Researcher: The target is an Activator of Hsp90 ATPase homolog 1-like protein from Bacillales, possibly one domain of it: MIYQLYFSVSGEYEKIDYWVPLMNYFLSQSDTIEIHCWNEEAVVVEETKSMLKGSFETITENNLTIFKGNKALNVVTHLLSNNVNIEGEIKWFSIFLSKNSTTIFHSEHWGMEFFAPNVNEKDIAFIKSVMPIETNFNQYK

The starting binder is a nanobody: QVQLVESGGGLVQAEGSLRLSCLVSGDISWVKSMGWYRQAPGKQREFVARISNGGSTIYADSVRGRFTISKDNSKKTLYLQMGSLQPEDTAVYYCRLKSYEVYWGQGTQVTVSS

Folding the sequences together gives this model.
């Protein structure tokens, strides 16, 4: 059975130790990465741009800077190992993962809201195993 | 429409103290965190302190032990208590709020004379 799953941590700003395992799981299934940063987060925008070294297409729209490109080892390594800013928060407002132009996974609101449009019961079990007990899940067929 | 207005900056002698305030106006349904940044002339804006929605705090190493961030939710106000001020603390101080978007104030000047 395939489901759409929306989930979020309840309104508290605390631990983010679920983010790396979660992203690693879905990054392994993707071929394309899209990173969204608010323009008002200039340090994050410039740091991300510098890390990518021009390898991603850069688009500005709706007050966002959007980096779009193929999954590459250096990008994956950076996302999984250098993902927390000086404030102790996930650096990026949103990260969209896809395969063959089909959505795999969204991390949104600095890693507090998530969307997985095509998950089976094994995927859901994994997600629940890494998410805090307080996580709000909305599951649809 | 969200607006952030800083106040409390000014000229102070080294080793002195100041308290900055940031008044939040507008309708905000969700807050992730609030913080203070500063920018000295010719330098990049740098992190000072932040307070999460749940009240946990993080400070830059350069201010830890000297500055205290706090908030008063009933007054919709963020504070920065600055003590043991040094000339190196001279900067424009900016309030920042993270919600669904990121909002900055216009800044307040702090000048520490030697």

What does the site look like?

Modeller: It is acidic, with hydrophobic patches. The target's Glu41, Glu87 and Glu89 lie in loops and meet the binder's Arg96 and Lys98, while target Trp38, His109, Trp110 and Met112 offer packing surfaces to CDR1 and CDR3. Numbering runs sequentially along each chain, without an antibody scheme. Every structure and binding outcome here is computed, not measured.

Researcher: The first trial is Ser52Gly/Ser56Ile/Glu101Asp. Neither CDR2 serine has a steady contact, and Glu101 in CDR3 rests against target Trp38. What happens?

Modeller: Predicted binding is essentially unchanged, so the starting design stays. Ile56 and the CDR2 backbone engage target Glu14, and Asp101 still meets Trp38. However, binder Val102 loses target Trp38 and binder Trp104 loses target Glu40, so gains and losses may cancel.

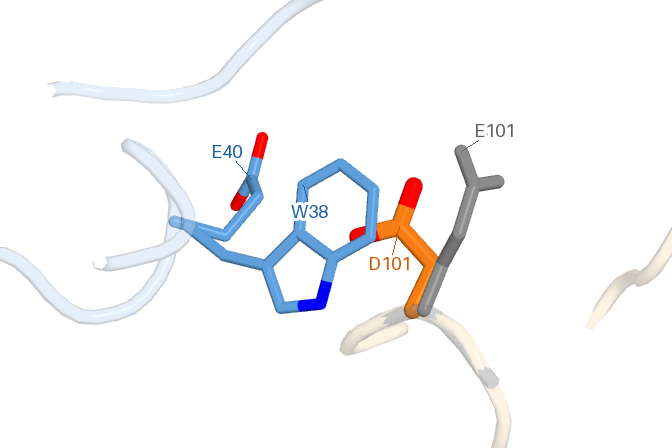
Glu101Asp near target Trp38 and Glu40, with the old side chain gray, the new one orange and target residues blue. Dashes in these pictures mark polar contacts in a single prediction; a bond that most other predictions lack is treated as absent in the text.

Researcher: What about Val31Ile/Ile58Val? Val31 in CDR1 has no steady contact, and Ile58 in CDR2 packs against target Glu87.

Modeller: The pair is predicted to improve binding and becomes the best design so far. Ile31 still makes no steady contact and Val58 still meets Glu87, so the contacts explain little, and neither substitution can take the credit alone.

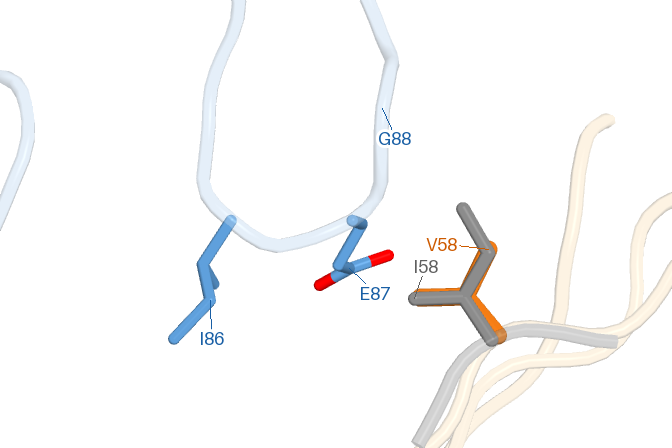
Ile58Val beside target Ile86, Glu87 and Gly88.

Researcher: Next is Gly54Ala in CDR2, where the glycine only grazes target Glu14.

Modeller: No real change in binding is expected, and the alanine is not kept. It packs against target Glu12 and Glu14, while binder Ser56 trades packing on Glu14 for a hydrogen bond. There seems to be room for a methyl group, but no reward.

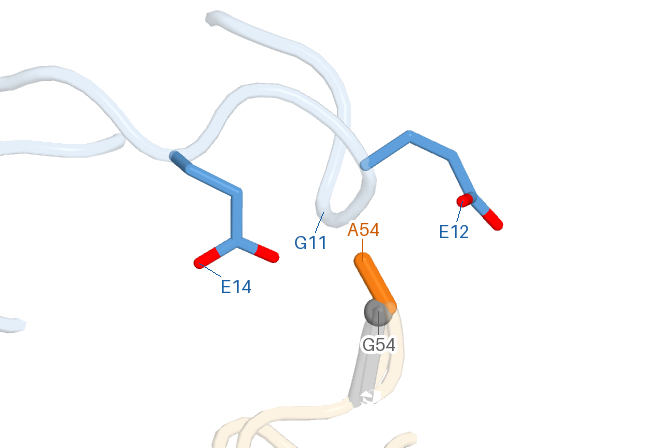
Gly54Ala with target Gly11, Glu12 and Glu14.

Researcher: And Lys32Leu/Gly54His/Tyr100Trp? Lys32 in CDR1 lies against target Glu89 and Trp110, and Gly54 brushes Glu14. Tyr100 in CDR3 packs on target His109 and makes a backbone hydrogen bond to Trp38.

Modeller: This combination is expected to hurt, so it is dropped. Leu32 keeps the lysine's partners and adds target Met112, and His54 meets target Glu12 and Glu14. Trp100 keeps His109 but loses the bond to Trp38. Binder Ser52 also loses its bond to Glu14, and Val102 and Trp104 loosen from target Glu40. Those losses may outweigh the added packing.

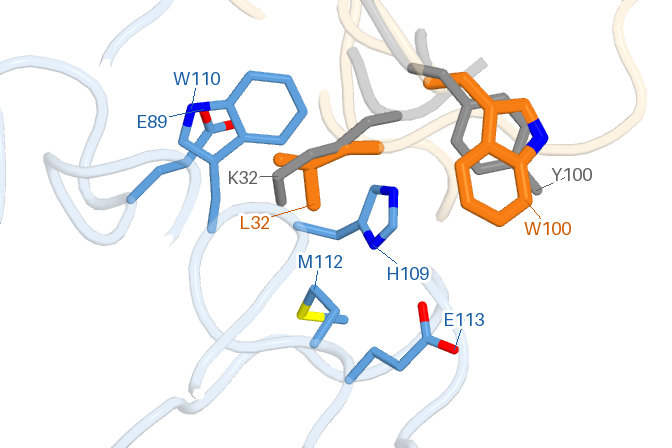
Lys32Leu and Tyr100Trp among target Glu89, His109, Trp110, Met112 and Glu113.

Researcher: How does Gly54Ala/Ser99Lys fare? Gly54 lightly touches target Glu14, and Ser99 in CDR3 lightly touches target Trp110.

Modeller: It is predicted to destabilize the complex severely and is discarded. No reliable binding position emerges. Since Gly54Ala alone is neutral, Ser99Lys is the likely cause. A long side chain may not fit near Trp110, even though its charge suits an acidic target.

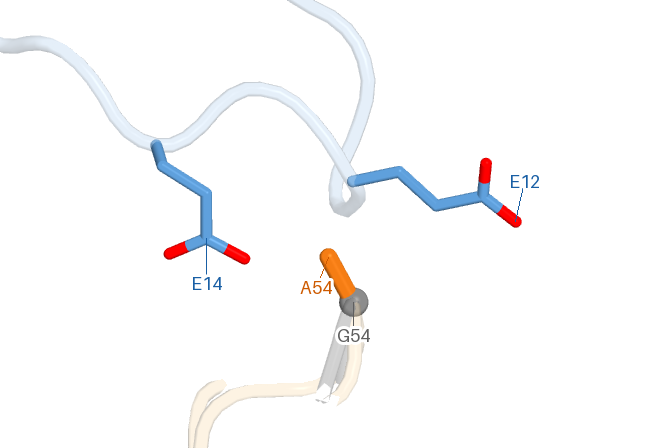
Gly54Ala near target Glu12 and Glu14, with the variant laid onto the earlier design's pose.

Researcher: Consider Arg50Ala/Ser56Asn, both in CDR2. Arg50 packs on target Glu87, hydrogen-bonds to its backbone and forms a salt bridge with Glu89. Ser56 rests against target Glu14.

Modeller: These are predicted to impair binding and are not retained. Ala50 keeps only the packing on Glu87. Asn56 hydrogen-bonds to Glu14, and binder Lys32 picks up a salt bridge with Glu89, but these probably cannot replace the arginine's polar contacts.

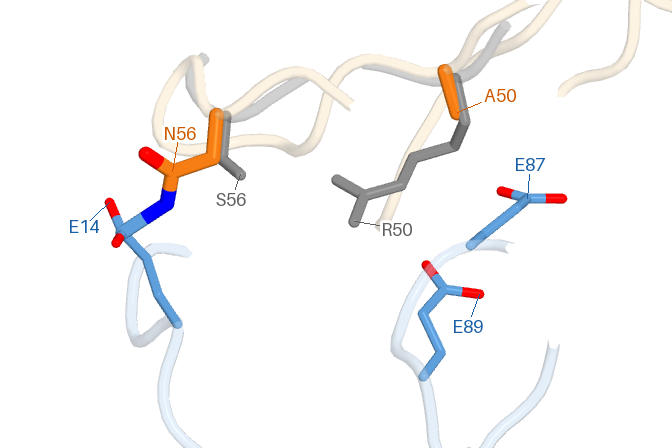
Arg50Ala and Ser56Asn with target Glu14, Glu87 and Glu89.

Researcher: What of Asn53Arg/Val102Thr? Asn53 in CDR2 skims target Gly11 and Glu12, while Val102 in CDR3 nestles against target Trp38, Glu40, Glu41 and Trp110.

Modeller: The pair is expected to hurt badly, and the best design so far stands. Arg53 gains a salt bridge with Glu12, but Thr102 makes only faint contact with Glu41 and Trp110. Threonine is about valine's size, so its hydroxyl may be ill suited to the tryptophans, though the arginine could also contribute.

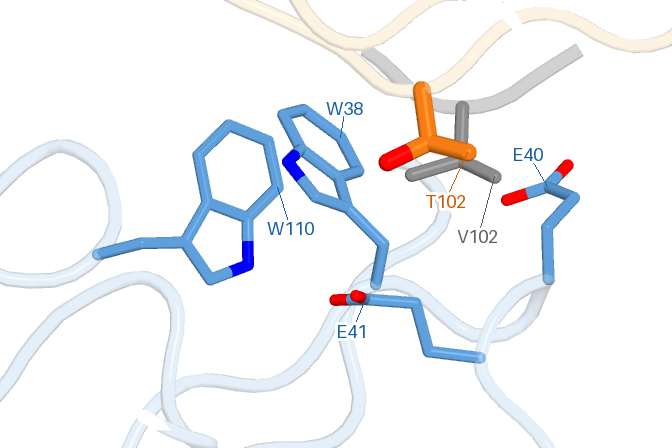
Val102Thr with target Trp38, Glu40, Glu41 and Trp110.

Researcher: Then comes Gly54Asp/Tyr100Phe. Gly54 sits at the edge of target Glu14, and Tyr100 has its contacts with target Trp38 and His109.

Modeller: Binding is predicted to be greatly impaired, so neither is kept. Asp54 lies against target Tyr13. Phe100 retains His109 but loses the backbone bond to Trp38, and binder Trp104 loses its bond to target Glu40. An acid near target Glu12 and Glu14 may be repelled, but the two effects cannot be separated.

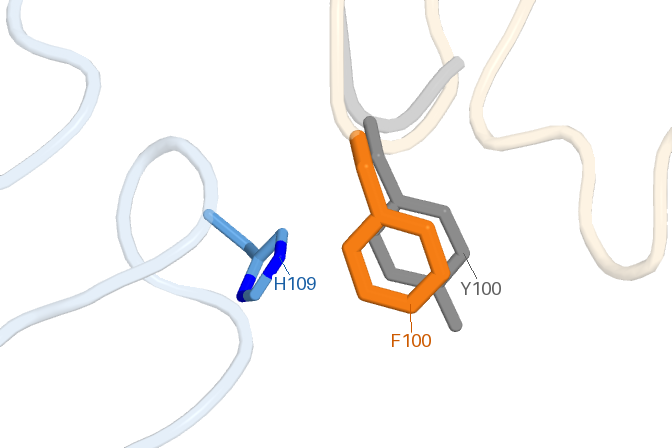
Tyr100Phe beside target His109.

Researcher: And Ser33Thr/Ser56Asn/Tyr100Phe? Ser33 in CDR1 hydrogen-bonds to target Glu89, Ser56 leans on Glu14, and Tyr100 touches Trp38 and His109.

Modeller: A large destabilization of the complex is predicted, and the set is rejected. The model cannot place this binder with confidence. Threonine's extra methyl might disturb the bond to Glu89, but both other substitutions also appear in unfavorable variants, so the cause is unresolved.

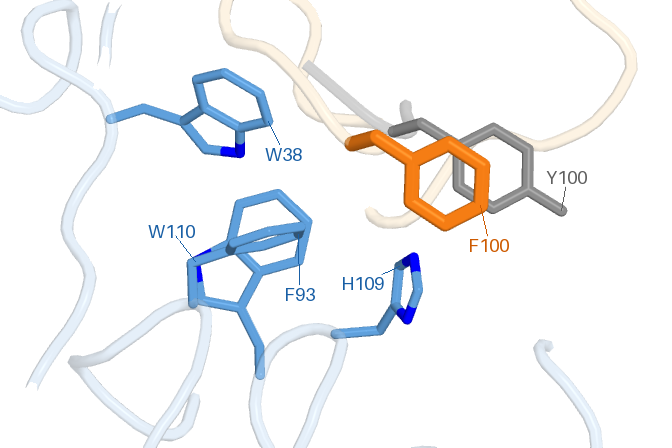
Tyr100Phe near target Trp38, Phe93, His109 and Trp110, with the variant laid onto the earlier design's pose.

Researcher: What does Glu101Gly do by itself? The glutamate packs against target Trp38.

Modeller: It is expected to help, and it joins the best design so far. Gly101 only brushes target Trp38 and Trp110, and binder Ser56 gains a hydrogen bond to target Glu14. Removing a negative charge from an acidic site may relieve repulsion, which aspartate would not do. Glycine may also let CDR3 bend more comfortably.

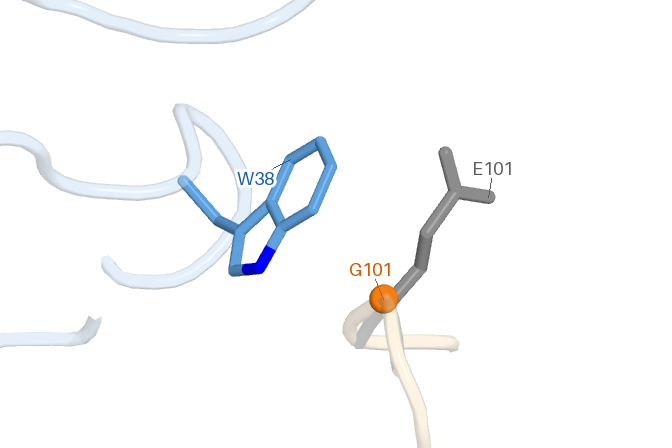
Glu101Gly next to target Trp38.

Researcher: Now take Asn53Gly/Tyr100Arg/Val102Leu. Asn53 packs on target Gly11, Tyr100 contacts Trp38 and His109, and Val102 meets Trp38, Glu40, Glu41 and Trp110.

Modeller: Together they are predicted to stabilize the complex, and all three are carried forward. Gly53 makes little contact, but neighboring Gly54 gains a backbone-to-backbone hydrogen bond with target Gly11. Arg100 trades the tyrosine's contacts for a backbone hydrogen bond to His109. Leu102 packs on both tryptophans and Glu41, though it leaves Glu40, and binder Trp104 loses its bond there. A suppler CDR2, added positive charge and a larger hydrophobic side chain could each contribute.

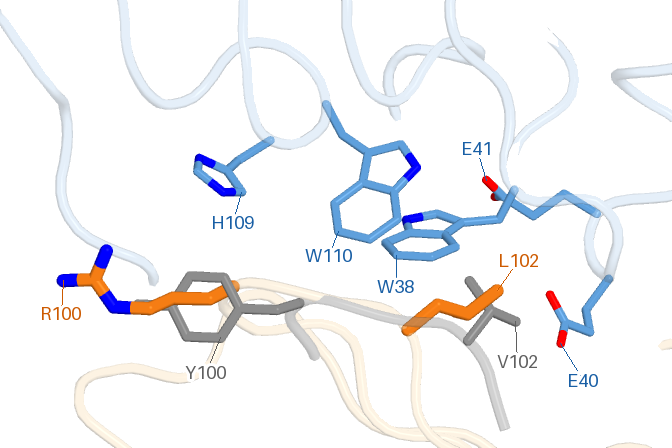
Val102Leu and Tyr100Arg with target Trp38, Glu40, Glu41, His109 and Trp110.

Researcher: How about Lys32Leu/Val58Arg? Lys32 now lies across target Glu89, Trp110 and Met112, and Val58 against Glu87.

Modeller: Predicted binding hardly moves, so the best design so far remains. Both new residues keep the same partners, and binder Arg50 adds packing on Glu89. Arg58 forms no salt bridge with Glu87. Leucine's matching contacts suggest that Lys32 works largely through its hydrocarbon stem.

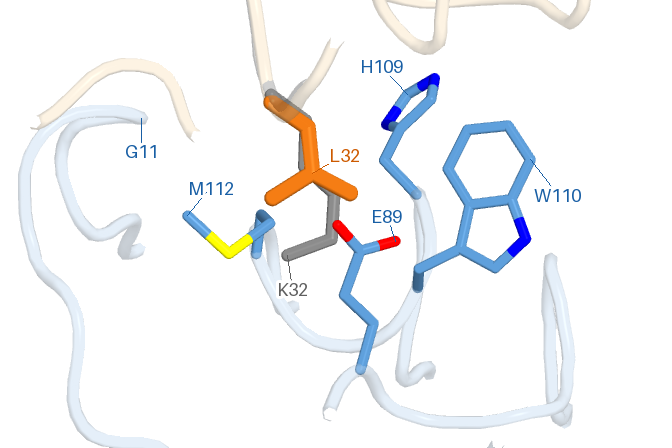
Lys32Leu with target Gly11, Glu89, His109, Trp110 and Met112.

Researcher: And Val58Leu alone, again starting from valine against target Glu87?

Modeller: That substitution is expected to hurt, and valine stays. Leu58 still packs on Glu87, so the contacts do not account for it. Size alone is an unlikely reason, since the longer arginine is tolerated alongside Lys32Leu.

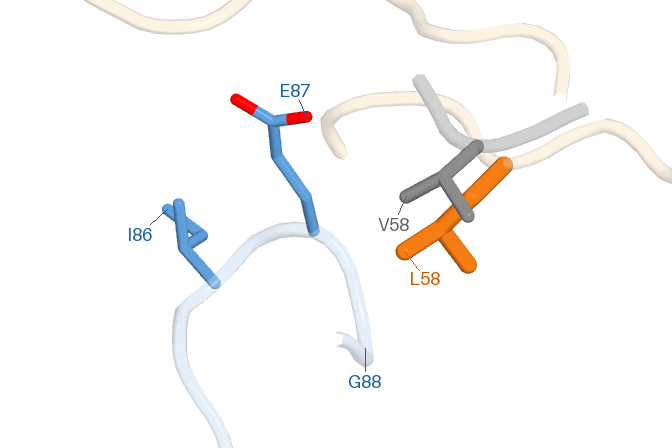
Val58Leu beside target Ile86, Glu87 and Gly88.

Researcher: What about Trp30Phe in CDR1? The tryptophan covers target His109 and Met112.

Modeller: The prediction is neutral, and tryptophan is retained. Phe30 keeps Met112 but loses His109, which suggests that a smaller ring suffices and that this contact with His109 adds little.

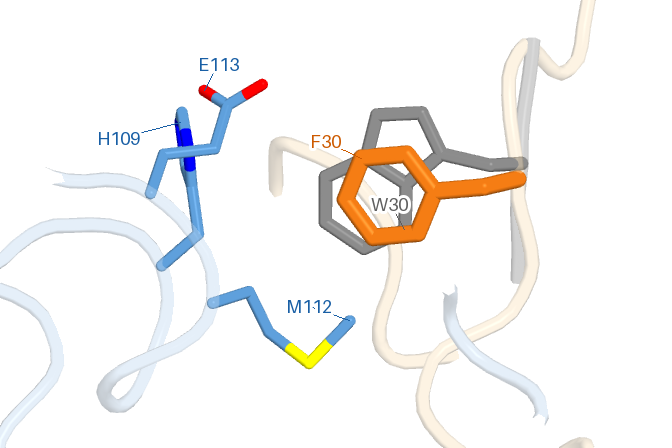
Trp30Phe near target His109, Met112 and Glu113.

Researcher: And Arg50Leu/Leu102Glu? Arg50 holds target Glu87 and Glu89, while Leu102 packs against Trp38, Glu41 and Trp110.

Modeller: This is predicted to impair binding drastically and is dropped. No dependable arrangement of the complex is found. Leucine cannot make the arginine's polar bonds, and glutamate would put a negative charge beside Glu41 and the tryptophans. Either could be responsible.

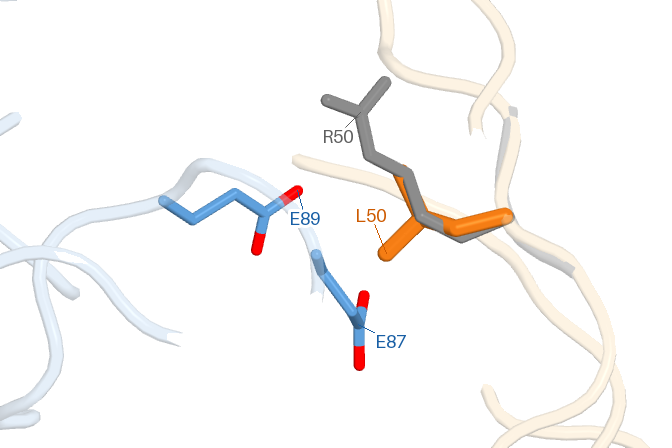
Arg50Leu near target Glu87 and Glu89, with the variant laid onto the earlier design's pose.

Researcher: Which design comes out best overall?

Modeller: The one carrying Val31Ile/Asn53Gly/Ile58Val/Tyr100Arg/Glu101Gly/Val102Leu. It is predicted to bind far better than the start, with a confidently modelled interface. Its sequence is: QVQLVESGGGLVQAEGSLRLSCLVSGDISWIKSMGWYRQAPGKQREFVARISGGGSTVYADSVRGRFTISKDNSKKTLYLQMGSLQPEDTAVYYCRLKSRGLYWGQGTQVTVSS

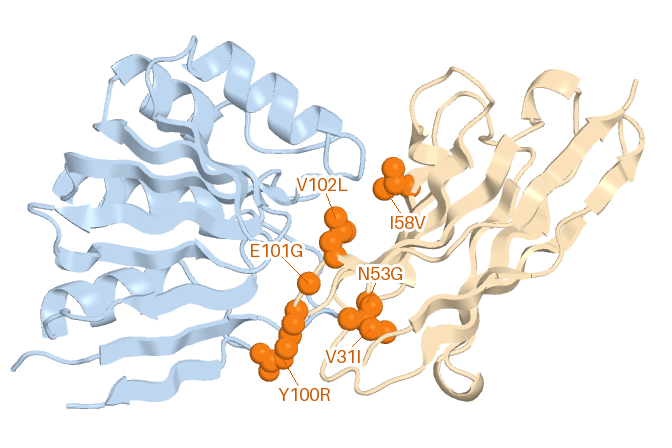
The whole final complex, with the target pale blue, the binder pale orange and side chains that differ from the start as orange spheres.

Researcher: So what does this target want from a binder?

Modeller: The predictions favor positive and hydrogen-bonding side chains facing its glutamates. Binder Arg50, Arg96 and Lys98 form salt bridges with target Glu89, Glu87 and Glu41, supported by hydrogen bonds from binder Ser33 and Tyr37, although Arg96, Lys98 and Tyr37 are never varied. Small CDR2 residues at 52, 53, 54 and 56 suit the target's Gly11 to Glu14 loop.

For packing, they favor an aromatic ring at binder position 30 against target Met112, a hydrocarbon stretch at 32, and valine over leucine at 58. Binder Phe47 rests on target Ile86 and Glu87. CDR3 does best with glycine at 101 and, as part of a combined change, arginine at 100 and leucine at 102 between target Trp38 and Trp110.

They disfavor lysine at 99 and, on evidence from combined substitutions only, losing Arg50, a polar residue at 102, an acid at 54, and phenylalanine or tryptophan at 100. Extra positive charge is no general remedy, since its predicted value depends on where it sits.